# Changing a minibinder against a YjbQ family protein

The target is a YjbQ family protein from a Thermoprotei archaeon.

Target sequence: MLDVRVVEESFSSHKRIEILDFTSKLEEVVRKYGLKEGIVMVFLPHATAAVTANENEPGLIGDIKDVLTKIAPPDGSFRHNLIDDNAHAHILSAIMKAFYIFPVKEGRVIRGTWQNLFIVELDGPRHYRKIVYVLLGKFRKT

Starting binder sequence: GNDDDDDSGLSNEEQMRLAAERAKEFEEFLSEMEEKAGGDEEAKMKLRIARGIFEAAQAMLAQGIISPKMFREILEALKNMLQQ

Folding the sequences together gives this model.
């Protein structure tokens, strides 16, 4: 019988656009709550942040940021910027999505060697942004 | 030997057809719940979570990462979560 556990935590960001590697934290959450087999979702309940997964290589991270700011420049002439200053963050969050999901087997997150989990801050700096881990599956018995 | 630990002895092909039927039923259930959510922010968050997991589970099933039985059990767990 599968169960669902929802774990709420927070993170902070220090730049307007920032990529944070949360791979080790994700693995810690899976271990701490004892998910043995199923899935884990990383979910940001925010319209101005996103989640993705790729290689933690500084050149690539720089390239990702450069491409994101070309697609939706932070100082672009967007209609939303008539009432706010963050249209780029909303657009990029909608394109990238605010969640990512991994399978879990034998108590471990199943991912490629170069597939790190990234939190993408698009409208920072932010203090105590909510991050939600949804664990669904078979858990260790206590 | 005789391995009966896949869904009630159904063939893999039959199990995949059953999974597709359950996916269609769950999509209808989700769509109905999403229409009824209104301004309830907690319900809306649960529905975004459920839809995300549902879509990922469909992809994982198609890629052979999870079994049809695991897929069905995920849908049941999501339904229970949404009805609490």
């Amino acid at each position: 019988m599968l169960d669902v556990r929802v774990v709420e935590e927070s993170f902070s960001s220090h730049k307007r656009i920032e990529i944070l590697d949360f791979t080790s934290k994700l693995e810690e959450v899976v271990r701490k709550y004892g998910l043995k087999e199923g899935i884990v979702m990383v979910f940001l309940p925010h319209a101005t942040a996103a989640v993705t997964a790729n290689e933690n290589e500084p050149g690539l991270i720089g390239d990702i940021k450069d491409v994101l700011t070309k697609i939706a420049p932070p100082d672009g002439s967007f209609r939303h910027n008539l009432i706010d200053d963050n249209a780029h963050a909303h657009i990029l969050s909608a394109i990238m999505k605010a969640f990512y999901i991994f399978p879990v087997k034998e108590g471990r997150v199943i991912r490629g060697t170069w597939q790190n989990l990234f939190i993408v801050e698009l409208d920072g700096p932010r203090h105590y942004r909510k991050i939600v881990y949804v664990l669904l599956g078979k858990f260790r018995k206590t | 030997g005789n391995d009966d630990d896949d869904d009630s002895g159904l063939s893999n092909e039959e199990q995949m057809r059953l999974a597709a039927e359950r996916a269609k039923e769950f999509e209808e259930f989700l769509s109905e719940m999403e229409e009824k959510a209104g301004g309830d922010e907690e319900a809306k968050m649960k529905l975004r979570i459920a839809r995300g997991i549902f879509e990922a589970a469909q992809a994982m099933l198609a890629q052979g990462i999870i079994s049809p039985k695991m897929f069905r059990e995920i849908l049941e767990a999501l339904k229970n979560m949404l009805q609490q």

All structures and binding effects described here are computed, not measured.

## Helices 2 and 3 and the loop between them

Problem: How does the starting binder, the first parent, respond to p.Arg48Phe/p.Ile65Glu/p.Ile74Met/p.Ala77Ile?

Solution: The candidate ranks far lower. In helix 2, Phe48 keeps arginine's contact with target Phe43 and adds Phe99, although binder Ile49 loses Phe43. In helix 3, Met74 and Ile77 spread beyond target Leu136. In the loop, however, Glu65 only grazes target Pro103 and loses the backbone hydrogen bond to Lys105, which may outweigh the new contacts.

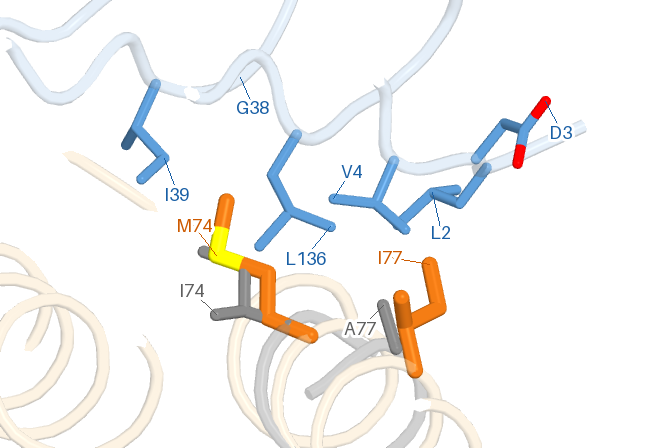
Binder changes p.Ala77Ile/p.Ile74Met near target Leu2, Val4, Ile39 and Leu136, with old side chains gray, new ones orange and target residues blue. Only one of the repeated predictions is pictured each time, with dashes for its possible hydrogen bonds; the text goes by what most predictions agree on, which may be fewer bonds.

Problem: What follows from p.Gly52Asn/p.Met70Phe, one change in each helix?

Solution: The pair is predicted to weaken binding. Asn52 meets target Met41 and Phe99, which glycine only brushes. Phe70 keeps target Leu2 and trades Glu37 for Gly38. Meanwhile binder Ala77 gains target Leu2, but binder Ile65 slips off target Pro103. The loosened loop could be the cost, though neither change is tested alone.

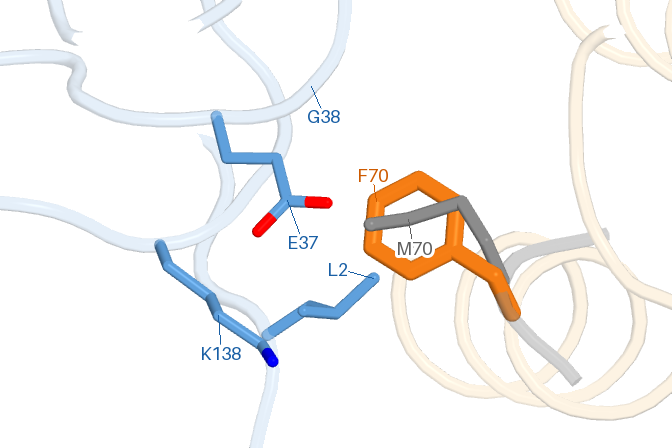
Binder p.Met70Phe beside target Leu2, Glu37, Gly38 and Lys138.

Problem: What about p.Lys44Arg/p.Gly52Asn, both in helix 2?

Solution: This candidate ranks far below the parent, and its placement on the target is uncertain. Binder Lys44 has no lasting target contact, and arginine preserves its charge. Asn52 adds a polar amide near a hydrophobic patch, but the contacts do not explain a drop this large.

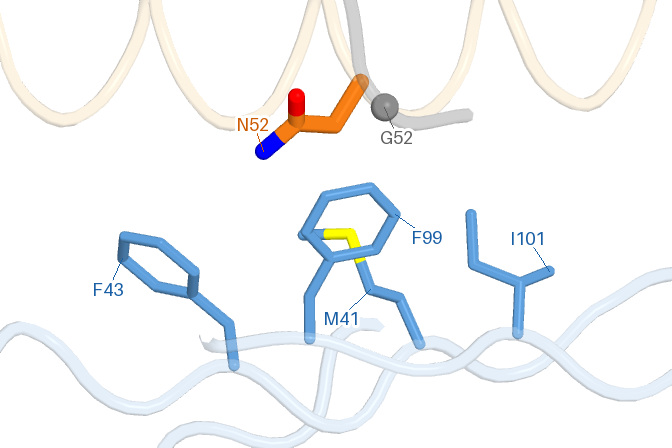
Binder p.Gly52Asn near target Met41, Phe43, Phe99 and Ile101.

Problem: How does p.Ile53Val/p.Met70Gly/p.Glu73Asp/p.Ile74Arg fare?

Solution: It is predicted to weaken binding greatly, leaving no reliable bound arrangement. In the parent, Ile53 rests against target Ile39, Met41, Ile101 and Leu136, while Met70 and Glu73 cover target Leu2. All three side chains shrink, and a charged arginine replaces the isoleucine facing target Leu136. Lost hydrophobic cover is a plausible cause.

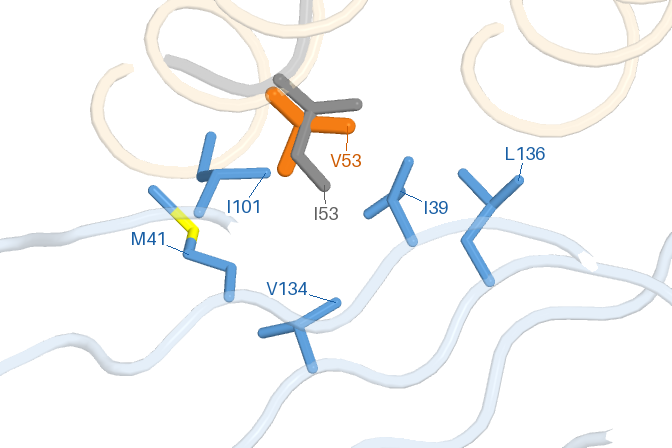
Binder p.Ile53Val, laid onto the parent's pose, with target Ile39, Met41, Ile101, Val134 and Leu136.

Problem: What do two hydroxyl side chains do in p.Ile65Thr/p.Ala77Ser?

Solution: The ranking falls far below the parent's. Ser77 stays against target Leu136 and adds a hydrogen bond to the backbone of Leu2. Thr65, though, only skims target Pro103 and Lys105, and the loop's hydrogen bond disappears. The new bond apparently cannot make up for the loss of that loop anchor.

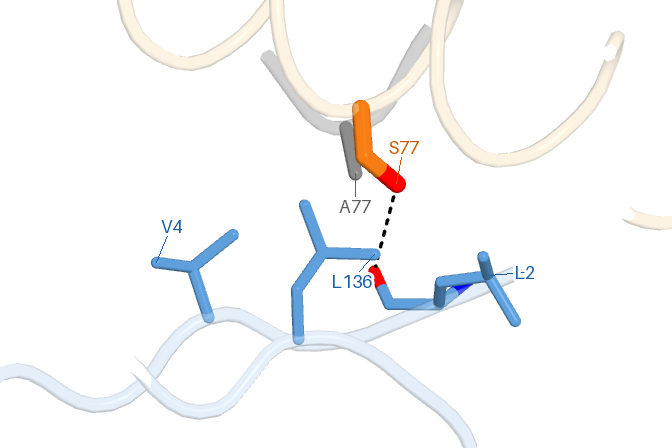
Binder p.Ala77Ser with target Leu2, Val4 and Leu136.

Problem: Where does p.Ser31Ala/p.Gly52Asn/p.Glu73Gln/p.Met81Phe, spread over three helices, rank?

Solution: It ranks much lower, with no dependable placement. In the parent, Ser31 of helix 1 makes no steady contact, Glu73 lies against target Leu2, and Met81 grazes target Val4. The candidate removes a charge and adds bulk at positions 52 and 81, but the responsible change cannot be identified.

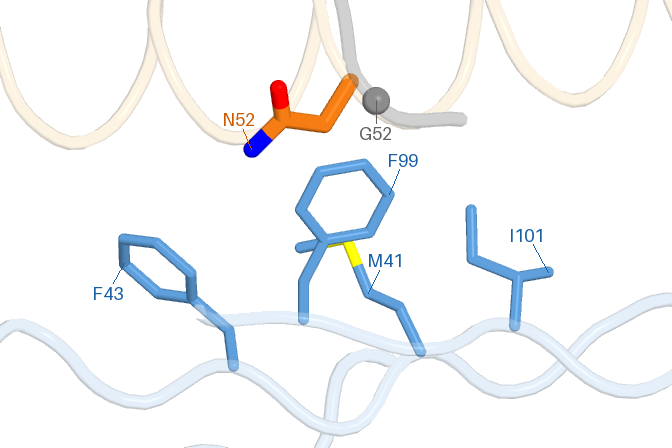
Binder p.Gly52Asn facing target Met41, Phe43, Phe99 and Ile101.

Problem: What comes of exchanging hydrophobic residues in p.Ile49Val/p.Ile65Leu/p.Met70Val/p.Ile74Met?

Solution: Predicted binding weakens sharply, and the pose becomes uncertain. Every change alters an existing contact. The parent's Ile49, for example, fits against target Met41, Phe43 and Val134, and valine is a carbon smaller. The result suggests that shape matters here as well as hydrophobicity.

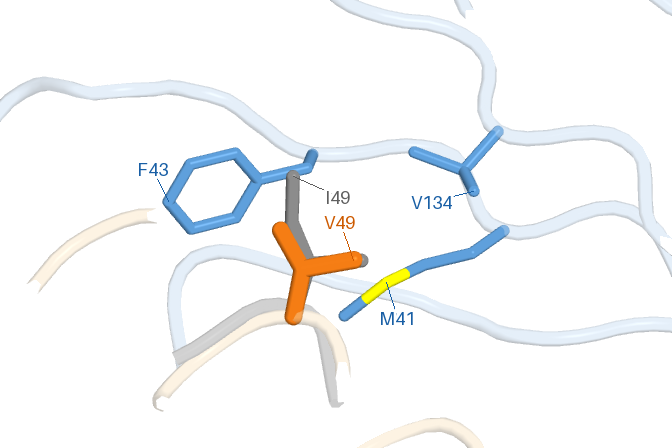
Binder p.Ile49Val with target Met41, Phe43 and Val134.

Problem: What is the effect of p.Ile49Tyr/p.Met60Leu/p.Ala77Lys/p.Leu78Phe?

Solution: The candidate ranks far lower and finds no convincing position on the target. The parent's Met60 touches target Ile39 and Pro103, while Ala77 and Leu78 share target Leu136. A charged lysine and a larger ring beside that leucine may fit poorly, and Tyr49 could add crowding. The starting binder remains the parent.

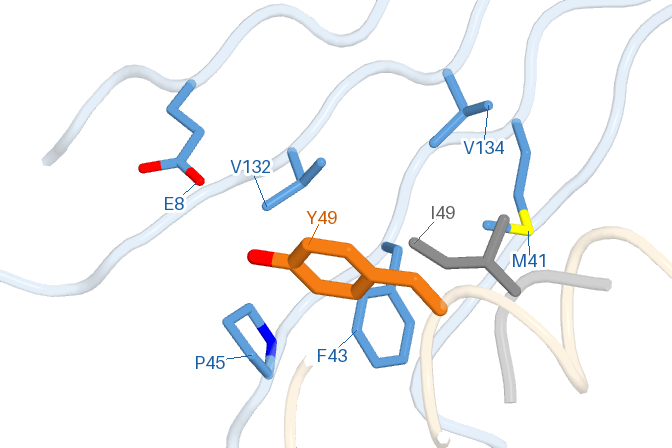
Binder p.Ile49Tyr near target Glu8, Met41, Phe43 and Val134.

## Helix 3 and its neighbors

Problem: How does p.Met33Glu/p.Met70Phe, in helices 1 and 3, compare with the parent?

Solution: It ranks higher and becomes the new parent. Phe70 retains methionine's contacts with target Leu2 and Glu37 and extends to Gly38 and Lys138, and binder Met81 now settles against target Val4. A flat ring plausibly suits the exposed backbone and side-chain stems of these target loops. Position 33 makes no steady contact either way, but could act indirectly. Phe70 also appears in an earlier, lower-ranking candidate, so its partner change seems to matter.

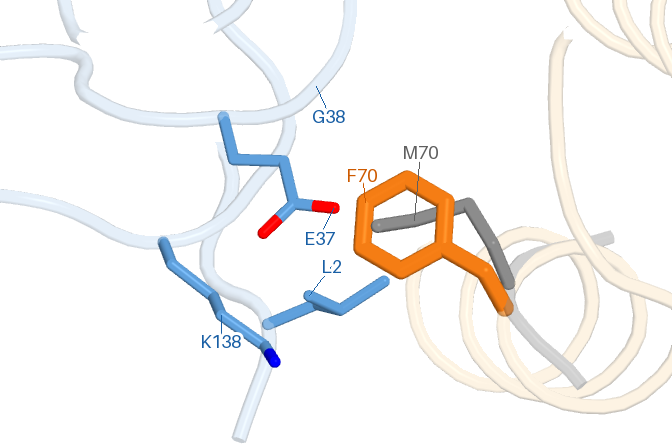
Binder p.Met70Phe with target Leu2, Glu37, Gly38 and Lys138.

Problem: What happens with p.Arg48Asp/p.Leu78Gly?

Solution: A large weakening of binding is predicted. Asp48 touches target Phe43, which this parent's arginine only brushes. Gly78 gives up most of leucine's contact with target Leu136, and binder Ile53 loses target Met41. Glycine probably leaves a gap and may destabilize helix 3, while aspartate is an unlikely match for a hydrophobic face.

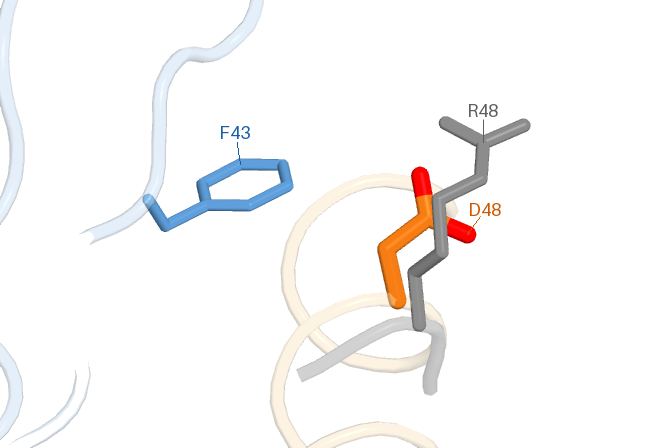
Binder p.Arg48Asp next to target Phe43.

Problem: How does helix 3 take p.Phe70Lys/p.Glu73Tyr?

Solution: The candidate ranks well below the parent, a large drop, and cannot be placed reliably. Both original residues touch target Leu2. Lysine might in principle pair with target Glu37, but it also brings positive charge near Lys138 and lacks the ring's broad surface. Tyr73 evidently offers no rescue and may itself interfere.

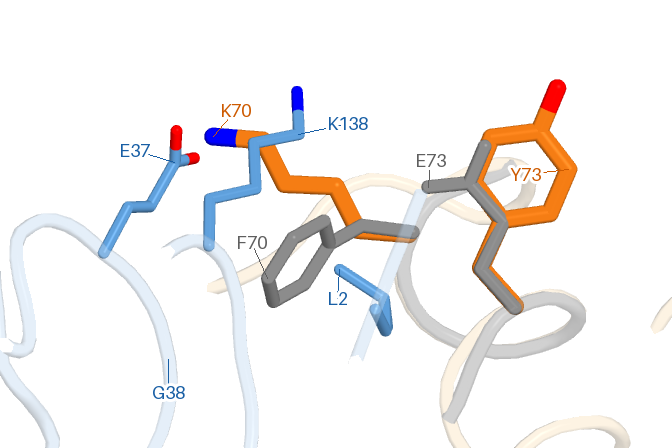
Binder p.Phe70Lys/p.Glu73Tyr, laid onto the parent's pose, with target Leu2, Glu37, Gly38 and Lys138.

Problem: What results from p.Met45Phe/p.Gly52Ser/p.Phe70Leu/p.Glu73Lys?

Solution: This set is predicted to weaken binding severely, with the bound arrangement in doubt. It stiffens the side chain at position 45, where methionine meets target Phe43, and adds a hydroxyl at 52. Beside target Leu2, it removes a ring and reverses a charge. Any of these could contribute.

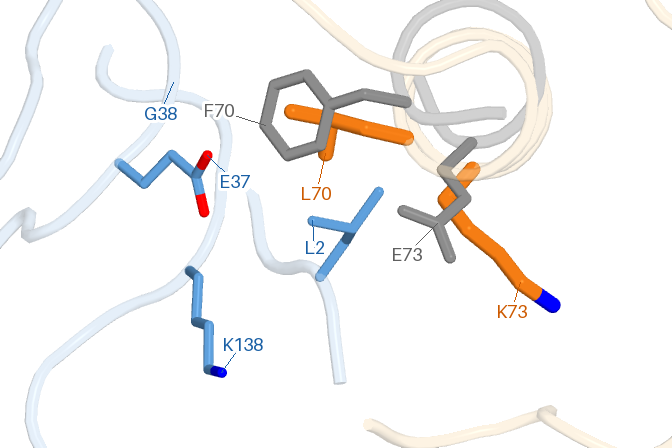
Binder p.Phe70Leu/p.Glu73Lys near target Leu2, Glu37, Gly38 and Lys138.

## The target's strands and adjoining loops

Problem: What does p.Asp4Asn/p.Met60Phe do, in the N-terminal loop and helix 2?

Solution: It is predicted to strengthen binding, and both changes pass to the new parent. Phe60 holds methionine's contacts with target Ile39 and Pro103 and adds Ile101 and Phe102. Residue 4 has no lasting target contact before or after. Fuller coverage of this hydrophobic strand is therefore the likelier explanation, although the changes are not separated.

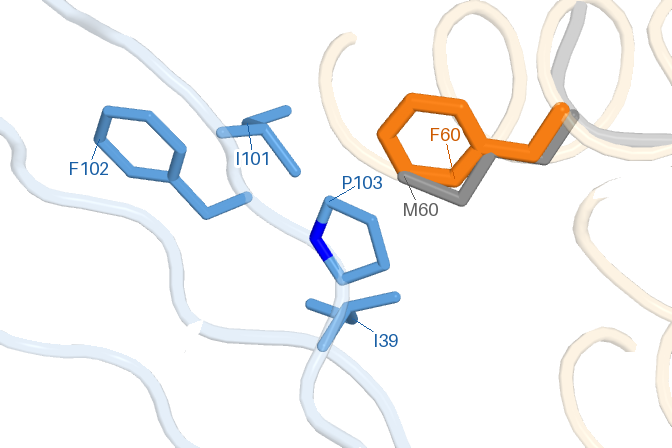
Binder p.Met60Phe with target Ile39, Ile101, Phe102 and Pro103.

Problem: How does helix 2 respond to p.Ile53Asp/p.Ala56Arg?

Solution: The ranking drops steeply, and no trustworthy pose emerges. In this parent, Ile53 lies against target Ile39 and Met41, and Ala56 against target Ile101. Burying charges among these nonpolar side chains would strip them of water with little compensation, a likely reason for the drop.

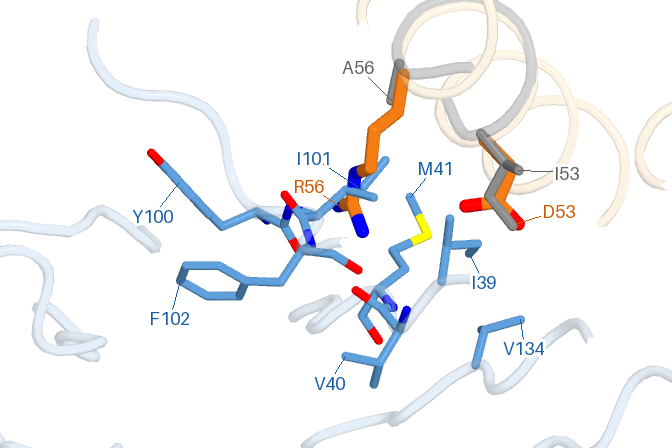
Binder p.Ile53Asp/p.Ala56Arg, laid onto the parent's pose, near target Ile39, Met41, Ile101 and Val134.

Problem: What about the pair p.Ala56Phe/p.Phe70Met?

Solution: It ranks far lower. Phe56 adds target Phe99 to alanine's contact with Ile101, and binder Ile53 gains target Ile101 and Leu136. However, Met70 lets go of target Gly38, and binder Ala77 loses target Leu2. The weaker hold of helix 3 may outweigh the gains, or the ring at 56 may strain the fit.

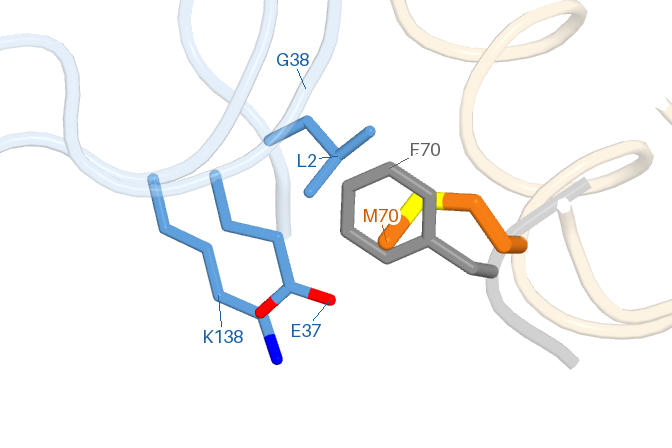
Binder p.Phe70Met with target Leu2, Glu37, Gly38 and Lys138.

Problem: Where does p.Arg48Ser/p.Phe70Ile leave the binder?

Solution: Predicted binding is much weaker. Ser48 meets target Phe43 and binder Ile53 gains target Leu136, but Ile70 keeps none of the ring's steady contacts with target Leu2, Glu37 and Gly38. A short, branched side chain seems unable to reach those loops.

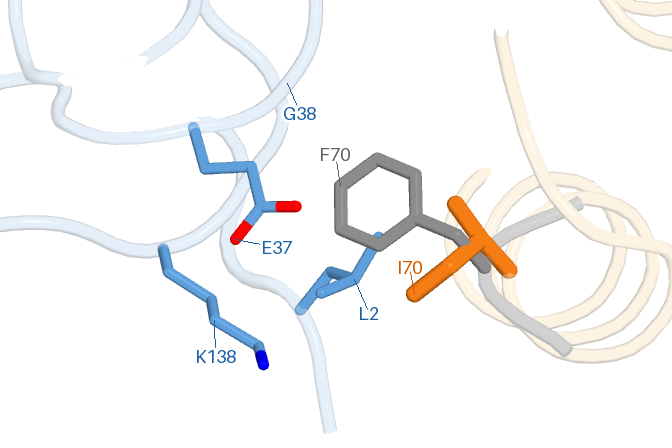
Binder p.Phe70Ile near target Leu2, Glu37, Gly38 and Lys138.

Problem: How does p.Glu41Gly/p.Arg48Phe/p.Gly52Asn/p.Met81Phe compare with the parent?

Solution: It ranks higher, and all four changes carry forward. Where arginine only skims target Phe43, Phe48 lies against Met41, Phe43 and Phe99. Asn52 also meets target Phe99, and Phe81 turns a glancing contact with target Val4 into cover of Val4 and Val6. Binder position 41 makes no steady contact either way. The rings plausibly extend the hydrophobic interface, but Phe48, Asn52 and Phe81 each occur in lower-ranking candidates too, so the credit belongs to the combination in this parent.

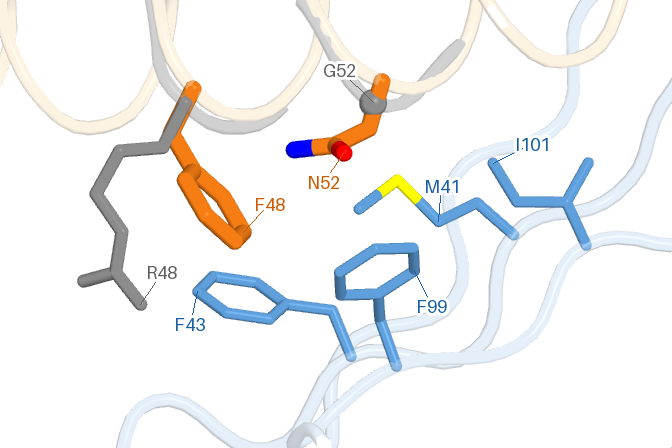
Binder p.Arg48Phe/p.Gly52Asn with target Met41, Phe43, Phe99 and Ile101.

Problem: What does p.Ile49Tyr/p.Phe60Gly do within helix 2?

Solution: The pair is predicted to weaken binding and is not kept. Tyr49 adds target Val6 and Phe43 to isoleucine's contacts with Met41 and Val134. Gly60, however, abandons target Ile39, Ile101, Phe102 and Pro103. Uncovering that patch probably costs more than tyrosine can return.

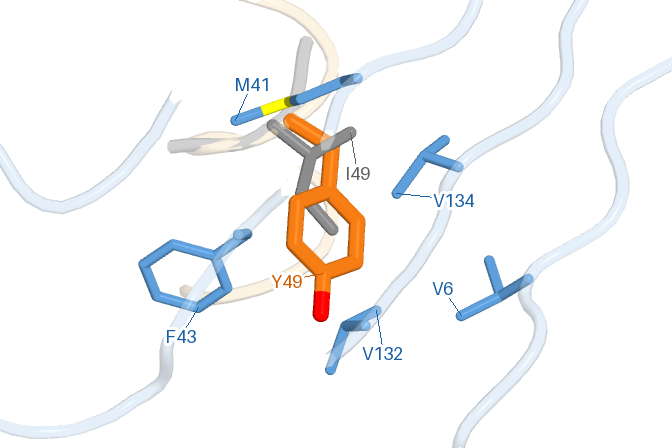
Binder p.Ile49Tyr with target Val6, Met41, Phe43 and Val134.

## The whole interface

The best design carries p.Asp4Asn/p.Met33Glu/p.Glu41Gly/p.Arg48Phe/p.Gly52Asn/p.Met60Phe/p.Met70Phe/p.Met81Phe. It ranks far higher than the starting binder, and its interface is predicted with confidence.

Final binder sequence: GNDNDDDSGLSNEEQMRLAAERAKEFEEFLSEEEEKAGGDGEAKMKLFIARNIFEAAQAFLAQGIISPKFFREILEALKNFLQQ

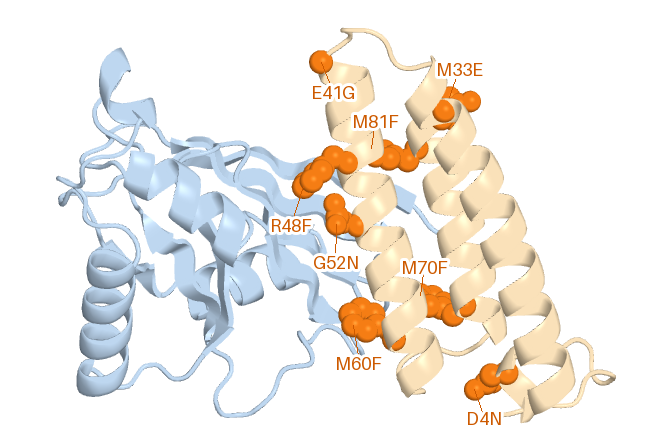
The final complex, with the target pale blue, the binder pale orange and side chains that differ from the start as orange spheres.

The predictions favor broad hydrophobic cover of the target's strands by two helices. At the center, binder Ile49 and Ile53 meet target Met41 and Val134, while Ile74, Ala77 and Leu78 surround target Leu136. Small Ala56 faces target Ile101, Met45 meets target Phe43, and Glu73 rests against target Leu2.

Around this center, they favor phenylalanines: binder Phe60 over target Ile39 and Ile101 to Pro103, and Phe70 against the loops bearing target Leu2, Glu37, Gly38 and Lys138. Binder Phe48 by target Phe43 and Phe99, and Phe81 by target Val4 and Val6, are favored as part of a set that includes Asn52. The loop should keep Ile65, with its contact to target Pro103 and its backbone hydrogen bond to Lys105.

Since every candidate combines changes, the cautions are inferences. The predictions disfavor charges at binder positions 53, 56, 74 and 77, glycine at 60 or 78, polar residues at 65, and removal of the ring at 70. Extra contacts do not appear to help when they come at the expense of an existing anchor.